# Designing a nanobody against 6-carboxy-5,6,7,8-tetrahydropterin synthase

The target is bacterial 6-carboxy-5,6,7,8-tetrahydropterin synthase.

Target sequence: MFQAKVVDSFSAAHRLRGYQGDCERLHGHNYRVEVTVKSHTLDGTGIVMDFRDLKTLLKKTLDELDHRYLNDLPWFQEQNPSAEHIARAIFEHLSPSIPSPVTLKEVVVWENEACCVSYSHQEETA

Starting nanobody, numbered sequentially like the target: QVQLVESGGGSVQAGGSLRLSCAASGRTSGILLMAWFRQAPGKERENVAVIMIKRGDTYYAESVKGRFTISRDNAKNTVYLQMNSLKPEDTAVYYCAALVKSGDDHYGGDFEQYWGQGTQVTVSS

This is the structural model for those sequences.
Amino acid sequence: MFQAKVVDSFSAAHRLRGYQGDCERLHGHNYRVEVTVKSHTLDGTGIVMDFRDLKTLLKKTLDELDHRYLNDLPWFQEQNPSAEHIARAIFEHLSPSIPSPVTLKEVVVWENEACCVSYSHQEETA
Amino acid sequence: QVQLVESGGGSVQAGGSLRLSCAASGRTSGILLMAWFRQAPGKERENVAVIMIKRGDTYYAESVKGRFTISRDNAKNTVYLQMNSLKPEDTAVYYCAALVKSGDDHYGGDFEQYWGQGTQVTVSS
């Protein structure tokens, strides 16, 4: 099993109503995003996938979030834009773009240098 | 550090209009967004409107949609809240807020929240 990872970032704001019983507050973060793909096989050039291609796919996905107020995006109409939901949403929006036989393994979202959340699917046997 | 100064508050009859201003000064290059909040007597402070400085996107509380408009002066670090069709329940102290990048250029940097002193808006029936 081979794995490849790329990293990118975006800045965004969100609101978490009712958190700790406090008044509404706005939160903003420079999110760091790590994306890991995997494959049992290498392509004809001996790699999992071109890093430039993977970075381009990730950047396209993150551009929908960057410098946005997340609560009003279609991605978060049914759920608060917590780090957990952001990680899952990035995974679900990015995964269809990953070319076979490569699959998306994991998305990690860092809110700061100390705290992150990860999301991955458990693979199912056909 | 960022300082925010509100102006334009006052008294108006129901159905009237007011325009609030918020001037930002200091380290303004790191501002992600500016926003208006309000606090009515006996109630918690609530977000009224947000403008994302880079993209210009705007967002509103449901209670003010269609009546209030947030905008910015591109030549200045000033945002406005145009309040039309004012109702007695809009009576509150209105606060300007900003989220500003707090420092270094590494991943996971935080944003600090800055507040103005507030300006009173009173809507009489």
């Amino acid at each position: 099993m081979f794995q490849a990872k790329v990293v990118d970032s975006f800045s965004a704001a969100h609101r978490l109503r009712g958190y700790q019983g406090d008044c509404e507050r706005l939160h903003g973060h420079n999110y760091r995003v790590e994306v890991t793909v995997k494959s049992h096989t290498l392509d004809g050039t001996g790699i999992v996938m071109d890093f430039r291609d993977l970075k381009t796919l990730l950047k396209k996905t993150l551009d929908e979030l960057d410098h946005r107020y997340l609560n009003d995006l279609p991605w978060f109409q049914e759920q608060n834009p917590s780090a957990e939901h952001i990680a899952r949403a990035i995974f679900e929006h990015l995964s269809p773009s990953i070319p076979s036989p490569v699959t998306l393994k994991e998305v990690v979202v860092w809110e700061n240098e100390a705290c992150c959340v990860s999301y991955s699917h458990q693979e199912e046997t056909a | 550090q960022v300082q925010l100064v509100e102006s334009g508050g006052g008294s108006v009859q129901a159905g009237g209009s007011l325009r609030l201003s918020c001037a930002a000064s200091g380290r303004t290059s790191g501002i992600l967004l500016m926003a208006w909040f309000r606090q009515a007597p006996g109630k918690e402070r609530e977000n009224v409107a947000v403008i994302m400085i880079k993209r210009g996107d705007t967002y509103y509380a449901e209670s003010v949609k269609g009546r209030f408009t947030i905008s910015r002066d591109n030549a200045k670090n000033t945002v406005y809240l145009q309040m039309n069709s004012l109702k007695p329940e809009d009576t509150a102290v209105y606060y300007c807020a900003a989220l500003v990048k707090s420092g270094d250029d590494h991943y996971g940097g935080d944003f600090e929240q800055y507040w103005g002193q507030g300006t009173q808006v009173t809507v009489s029936s």

All structures and binding outcomes here come from computation, not measurement.

## Step 1: R55K

Relative to the parent sequence, the best design so far, R55K seems to leave predicted binding unaffected. In CDR2, lysine keeps arginine's hydrogen bonds to the target backbone at D63 and D66, but loses contact with target H67. Both side chains put a positive charge near target R68, so the chemistry changes little. R55 stays.

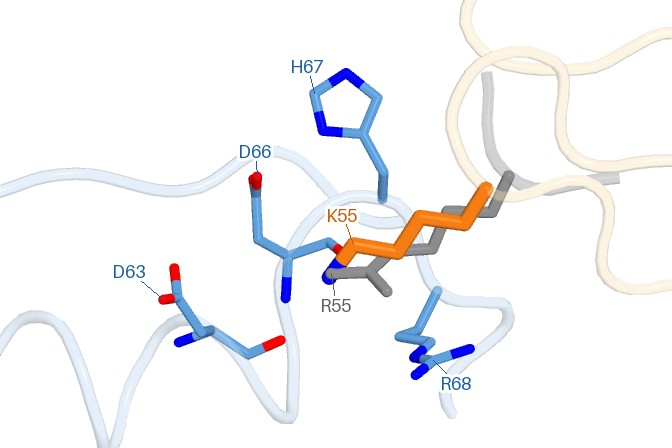
R55K beside target D63, D66, H67 and R68, with the old side chain gray, the new one orange and target residues blue. Only one of the repeated predictions is pictured each time, with dashes for its possible hydrogen bonds; the text follows the consensus of the predictions, so the two can differ.

## Step 2: M52R and G108D

This variant loses a great deal of predicted affinity and has no reliable bound structure. In the parent, CDR2's M52 rests against target H67, R68 and Y69, while CDR3's G108 hydrogen-bonds backbone to backbone with target N30. Arginine could repel R68, or aspartate could be awkward to bury. Both swaps are dropped.

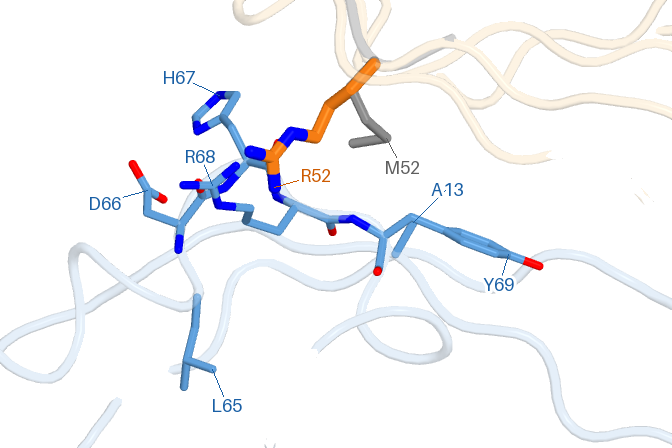
M52R, laid onto the parent's pose, near target H67, R68 and Y69.

## Step 3: A35Y and D57N

The predicted call on A35Y with D57N is reduced binding. CDR1's A35 only grazes target L26. Tyrosine reaches it properly, but the binder's F37 loses its own contact there, perhaps through crowding. In CDR2, neutral asparagine gives up D57's salt bridge to target R68. This pairing cannot separate the two effects, and neither swap stays.

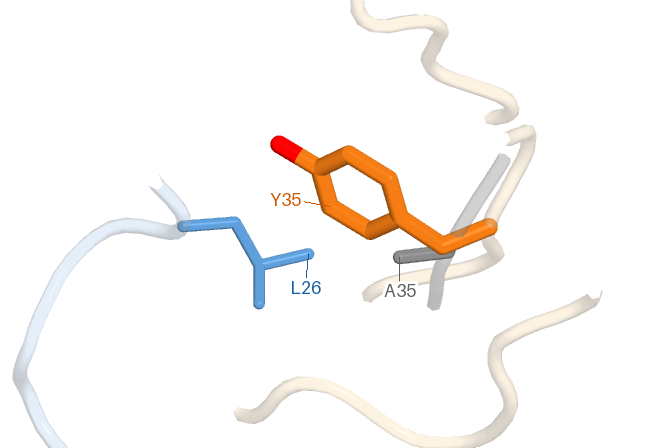
A35Y next to target L26.

## Step 4: L99N and Y107V

With these CDR3 swaps in place, predicted binding stays level. Position 99 trades leucine's contacts with target L26 and H27 for a hydrogen bond to the target's G28 backbone. At 107, the smaller valine keeps target R32 and touches W110 instead of S9. Gains and losses may cancel, and the parent stands.

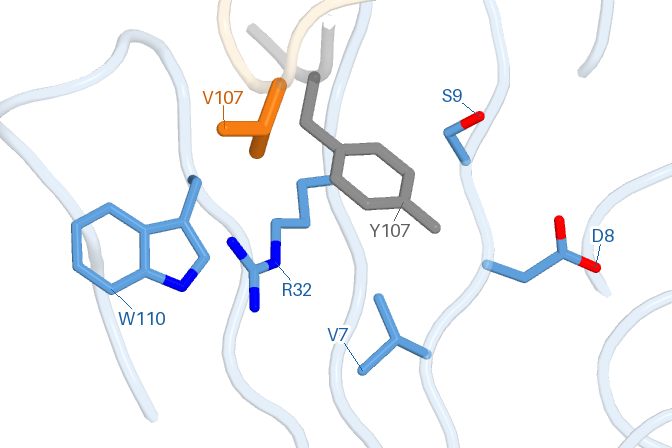
Y107V near target S9, R32 and W110.

## Step 5: Q113M

Compared with the parent, Q113M is predicted to favor complex formation. The CDR3 glutamine hardly reaches target L26, whereas methionine settles against it, and a flexible, nonpolar side chain plausibly suits that leucine better.

Other contacts shift too. Binder K101 meets target N30, while binder M52 leaves H67, L99 leaves L26, and G109 loses its backbone pairing with N30. Q113M joins the parent sequence.

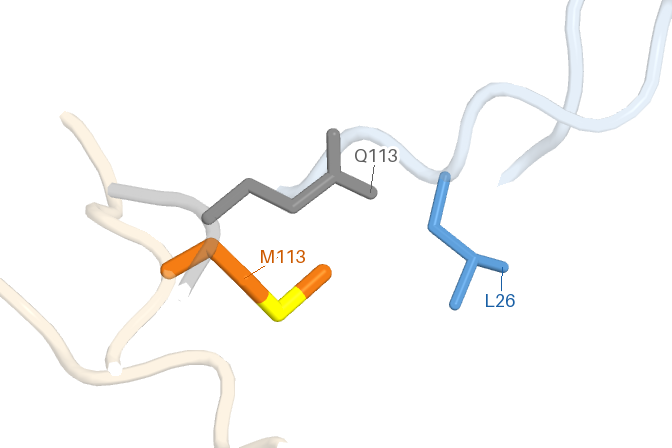
Q113M next to target L26.

## Step 6: L32P and L99D

The L32P, L99D variant suffers a large drop in predicted affinity, with no dependable placement on the target. In the parent, CDR1's L32 nestles among target S11, A12, A13 and H67, and L99 touches target H27. Proline may distort CDR1, and aspartate may bring charge to a poorly solvated spot. Neither is kept.

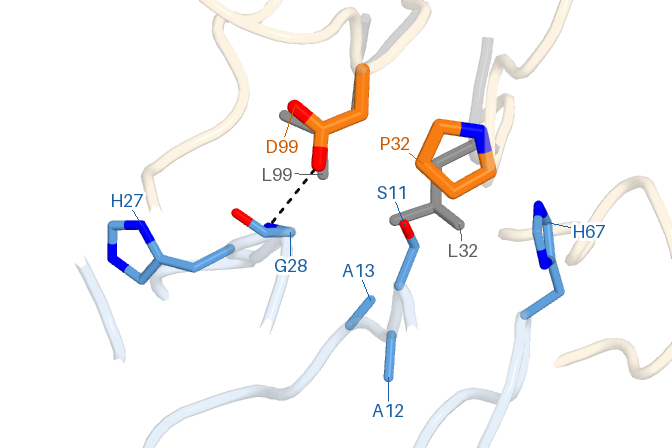
L32P and L99D with target S11, A12, A13, H27, G28 and H67.

## Step 7: D110E

For D110E, the prediction is essentially no change in binding. This CDR3 aspartate only brushes target H29, and the longer glutamate finds no lasting partner. The charge is the same and there is little contact to lose, so the tie is unsurprising. D110 stays.

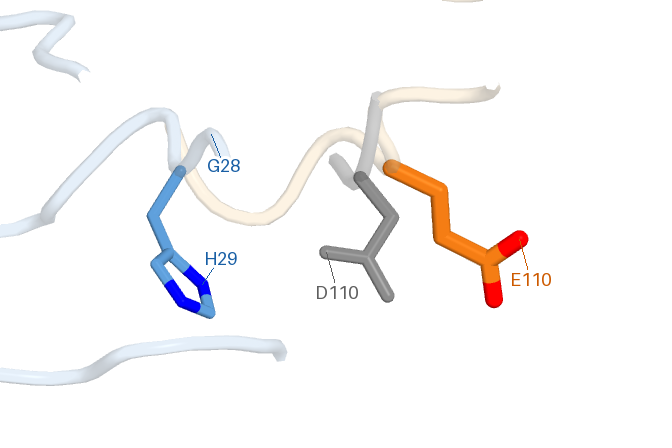
D110E near target G28 and H29.

## Step 8: D57G and F111Y

With D57G and F111Y in place, modelled binding holds steady. Glycine removes the salt bridge to target R68. In CDR3, tyrosine preserves phenylalanine's contacts with target S11, G28, H29 and N30, adding hydrogen bonds to S11 and the G28 backbone. Nearby, binder G109 and D110 gain hydrogen bonds while M113 leaves target L26. These changes may offset each other, and the parent is retained.

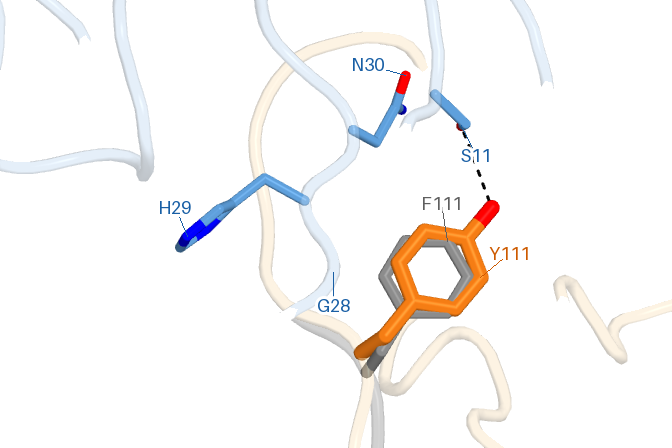
F111Y beside target S11, G28, H29 and N30.

## Step 9: K101R and M113E

Relative to the parent, this pair is predicted to disfavor complex formation. CDR3's position 101 trades contact with target N30 for a hydrogen bond to S11. Glutamate at 113 leaves target L26 for a salt bridge with R25, and the binder's framework N47 loses its hydrogen bond to target R15. The new polar links may not repay the cost of shedding water. Both swaps are discarded.

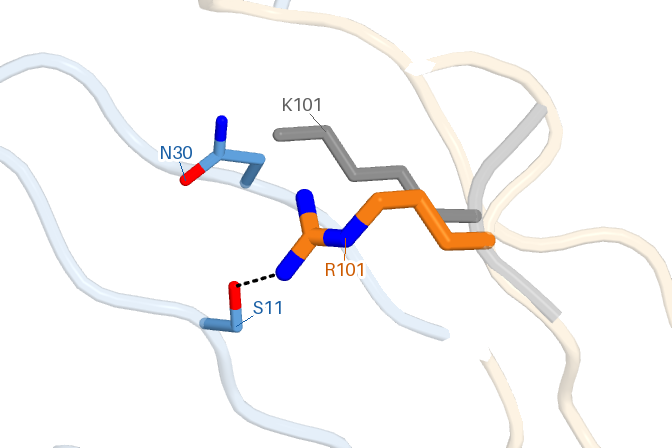
K101R near target S11 and N30.

## Step 10: D105S and F111R

The D105S, F111R variant loses predicted affinity. CDR3's D105 only skims target N30, while serine hydrogen-bonds to target E113. Arginine at 111 bonds to target S11, N30 and the G28 backbone, but lacks the ring's close fit against S11, H29 and N30. Extra hydrogen bonds do not guarantee a better prediction, though which swap costs more is unclear. The parent stands.

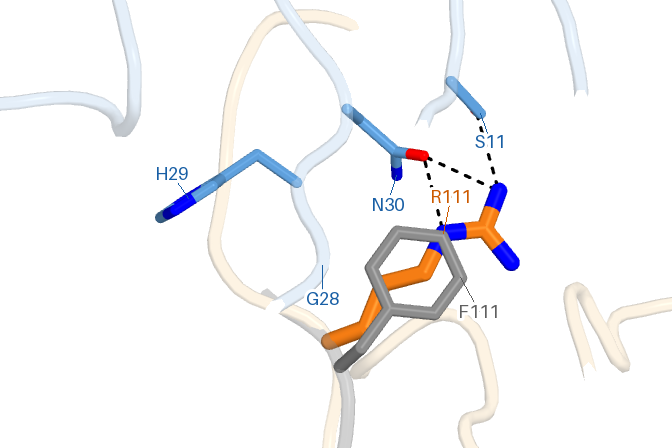
F111R beside target S11, G28, H29 and N30.

## Step 11: Y59V and G108P

The predicted call on Y59V with G108P is enhanced binding. In CDR2, valine keeps tyrosine's contact with target Y69 but releases R15. Proline, which has no backbone NH, gives up glycine's hydrogen bond to target N30 and lies against R32, W110, E111 and N112.

Binder G109, D110 and F111 gain hydrogen bonds to target N30, H29 and G28 respectively, although M113 slips off L26. Proline may stiffen CDR3 in a shape that suits these strands, but valine could contribute too. Both swaps carry forward.

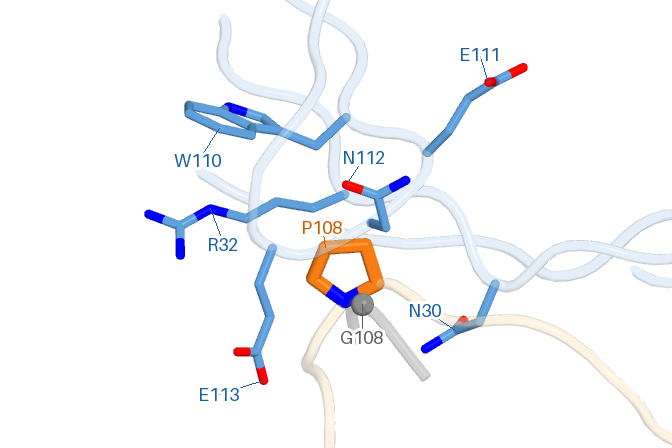
G108P with target N30, R32, W110, E111, N112 and E113.

## Step 12: V50F and F111R

With V50F and F111R in place, predicted binding stays about level. In CDR2, phenylalanine adds target Y69 to valine's contact with L26. Arginine at 111 keeps the ring's contacts with target G28 and H29 and hydrogen-bonds to S11, but leaves N30, as does binder K101. Its partner swap and parent both differ from step 10, so arginine's own effect remains uncertain. Neither swap is adopted.

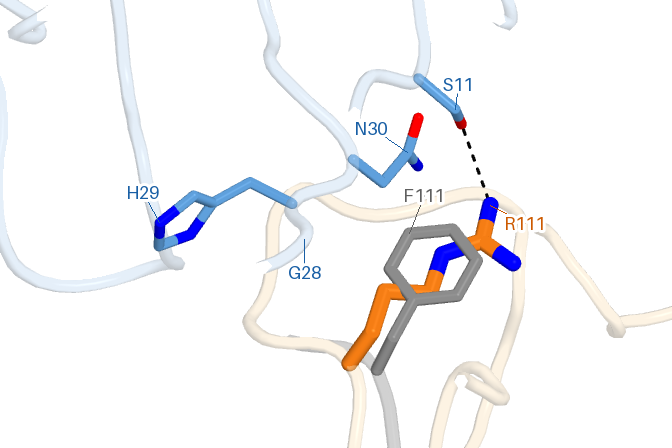
F111R with target S11, G28, H29 and N30.

## Step 13: D57S

Against the parent, D57S appears to leave predicted binding unaffected. Serine loses the salt bridge to target R68 and makes no stable contact in its place. Tested alone, the bridge looks dispensable, perhaps because water competes for both charges. That points toward A35Y as the problem in step 3, without proving it. D57 stays.

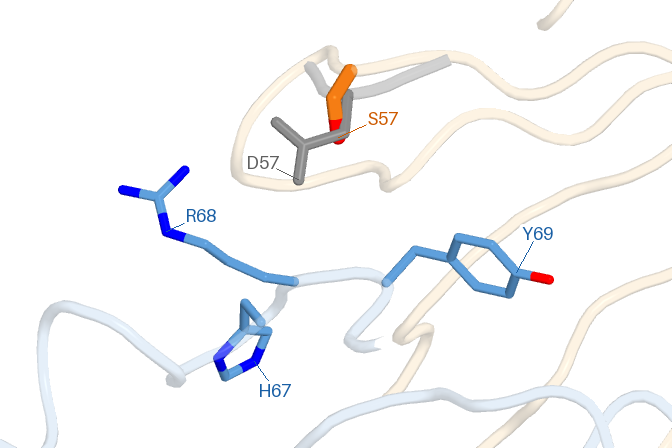
D57S near target H67, R68 and Y69.

## Step 14: L32R and L99I

This variant loses much of its predicted affinity. Arginine abandons leucine's snug fit against target A12 and A13 and only grazes S11 and H67. Binder K54 also loses its salt bridge to target D66. Position 99 moves from faint contact with target H27 and G28 to resting on L26. A long, charged side chain at 32 is the likelier culprit, though it is not tested alone. Both swaps are dropped.

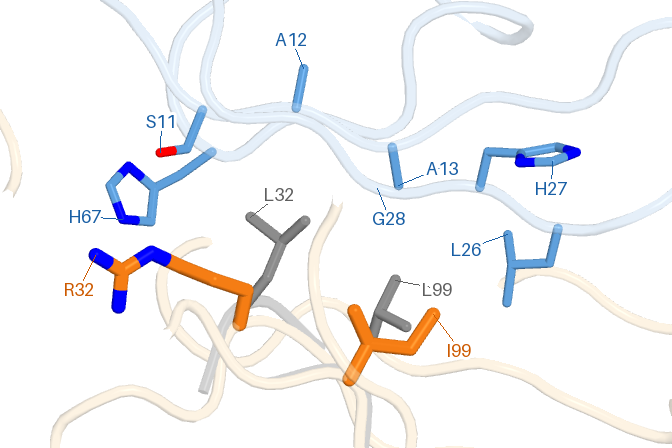
L32R and L99I with target S11, A12, A13, L26, H27, G28 and H67.

## Step 15: K101L and D105Y

For K101L with D105Y, the prediction is stronger binding. Leucine touches target N30 more lightly than lysine does, while position 105 goes from a glancing contact to a backbone hydrogen bond with N30. Binder Y107 also meets target E113. Since the new bond uses the backbone, the contacts do not explain why tyrosine would help. Removing two charges may reshape CDR3 or ease its burial. Both swaps enter the parent sequence.

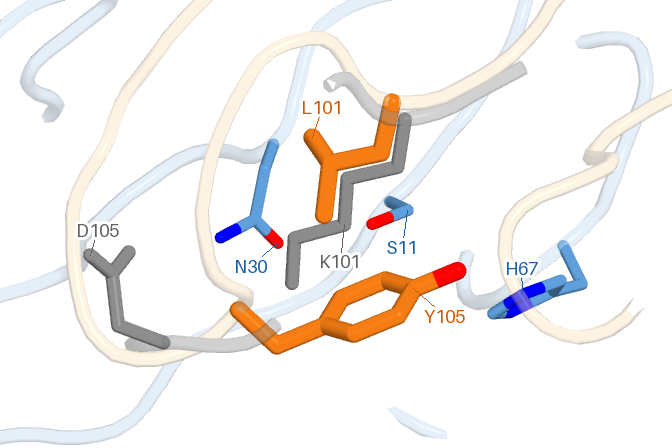
D105Y and K101L near target S11, N30 and H67.

## Step 16: L32I and V59L

With L32I and V59L in place, predicted binding stays level. Isoleucine keeps leucine's contacts with target S11, A12 and H67, losing A13. Position 59 touches target Y69 with either side chain. Both swaps preserve nonpolar character, which probably explains the tolerance. The parent is kept.

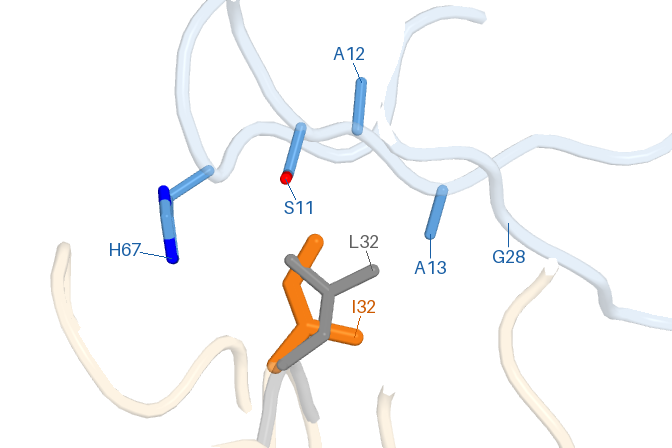
L32I among target S11, A12, A13, G28 and H67.

## The final design

The best design comes from step 15 and carries Y59V, K101L, D105Y, G108P and Q113M. It is predicted to bind far better than the start, with a confidently modelled interface.

Final sequence: QVQLVESGGGSVQAGGSLRLSCAASGRTSGILLMAWFRQAPGKERENVAVIMIKRGDTVYAESVKGRFTISRDNAKNTVYLQMNSLKPEDTAVYYCAALVLSGDYHYPGDFEMYWGQGTQVTVSS

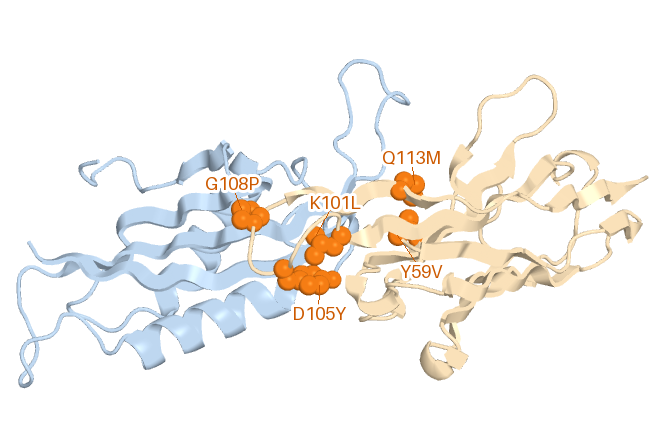
The final complex, with the target pale blue, the binder pale orange and side chains that differ from the start as orange spheres.

## What this target wants

The predictions favor a CDR3 that hydrogen-bonds along target G28, H29 and N30, largely through its backbone. The preferred loop has proline at 108 against target R32 and W110, an aromatic ring at 111, and uncharged L101 and Y105. Only paired swaps support these side-chain choices. Methionine over glutamine at 113, beside target L26, is the one gain isolated to a single swap.

Elsewhere, the predictions favor leucine or isoleucine at binder position 32, against target S11, A12 and H67. CDR2 covers target R68 and Y69 with nonpolar M52 and valine or leucine at 59, while arginine or lysine at 55 bonds to the target backbone at D63 and D66. Binder D57's salt bridge looks optional.

The largest predicted losses come with proline or arginine at binder position 32, aspartate at 99, or new charges at 52 and 108. Tyrosine at 35 and glutamate at 113 also appear in weaker variants. Each is tested alongside another swap, so treat them as suspects to avoid.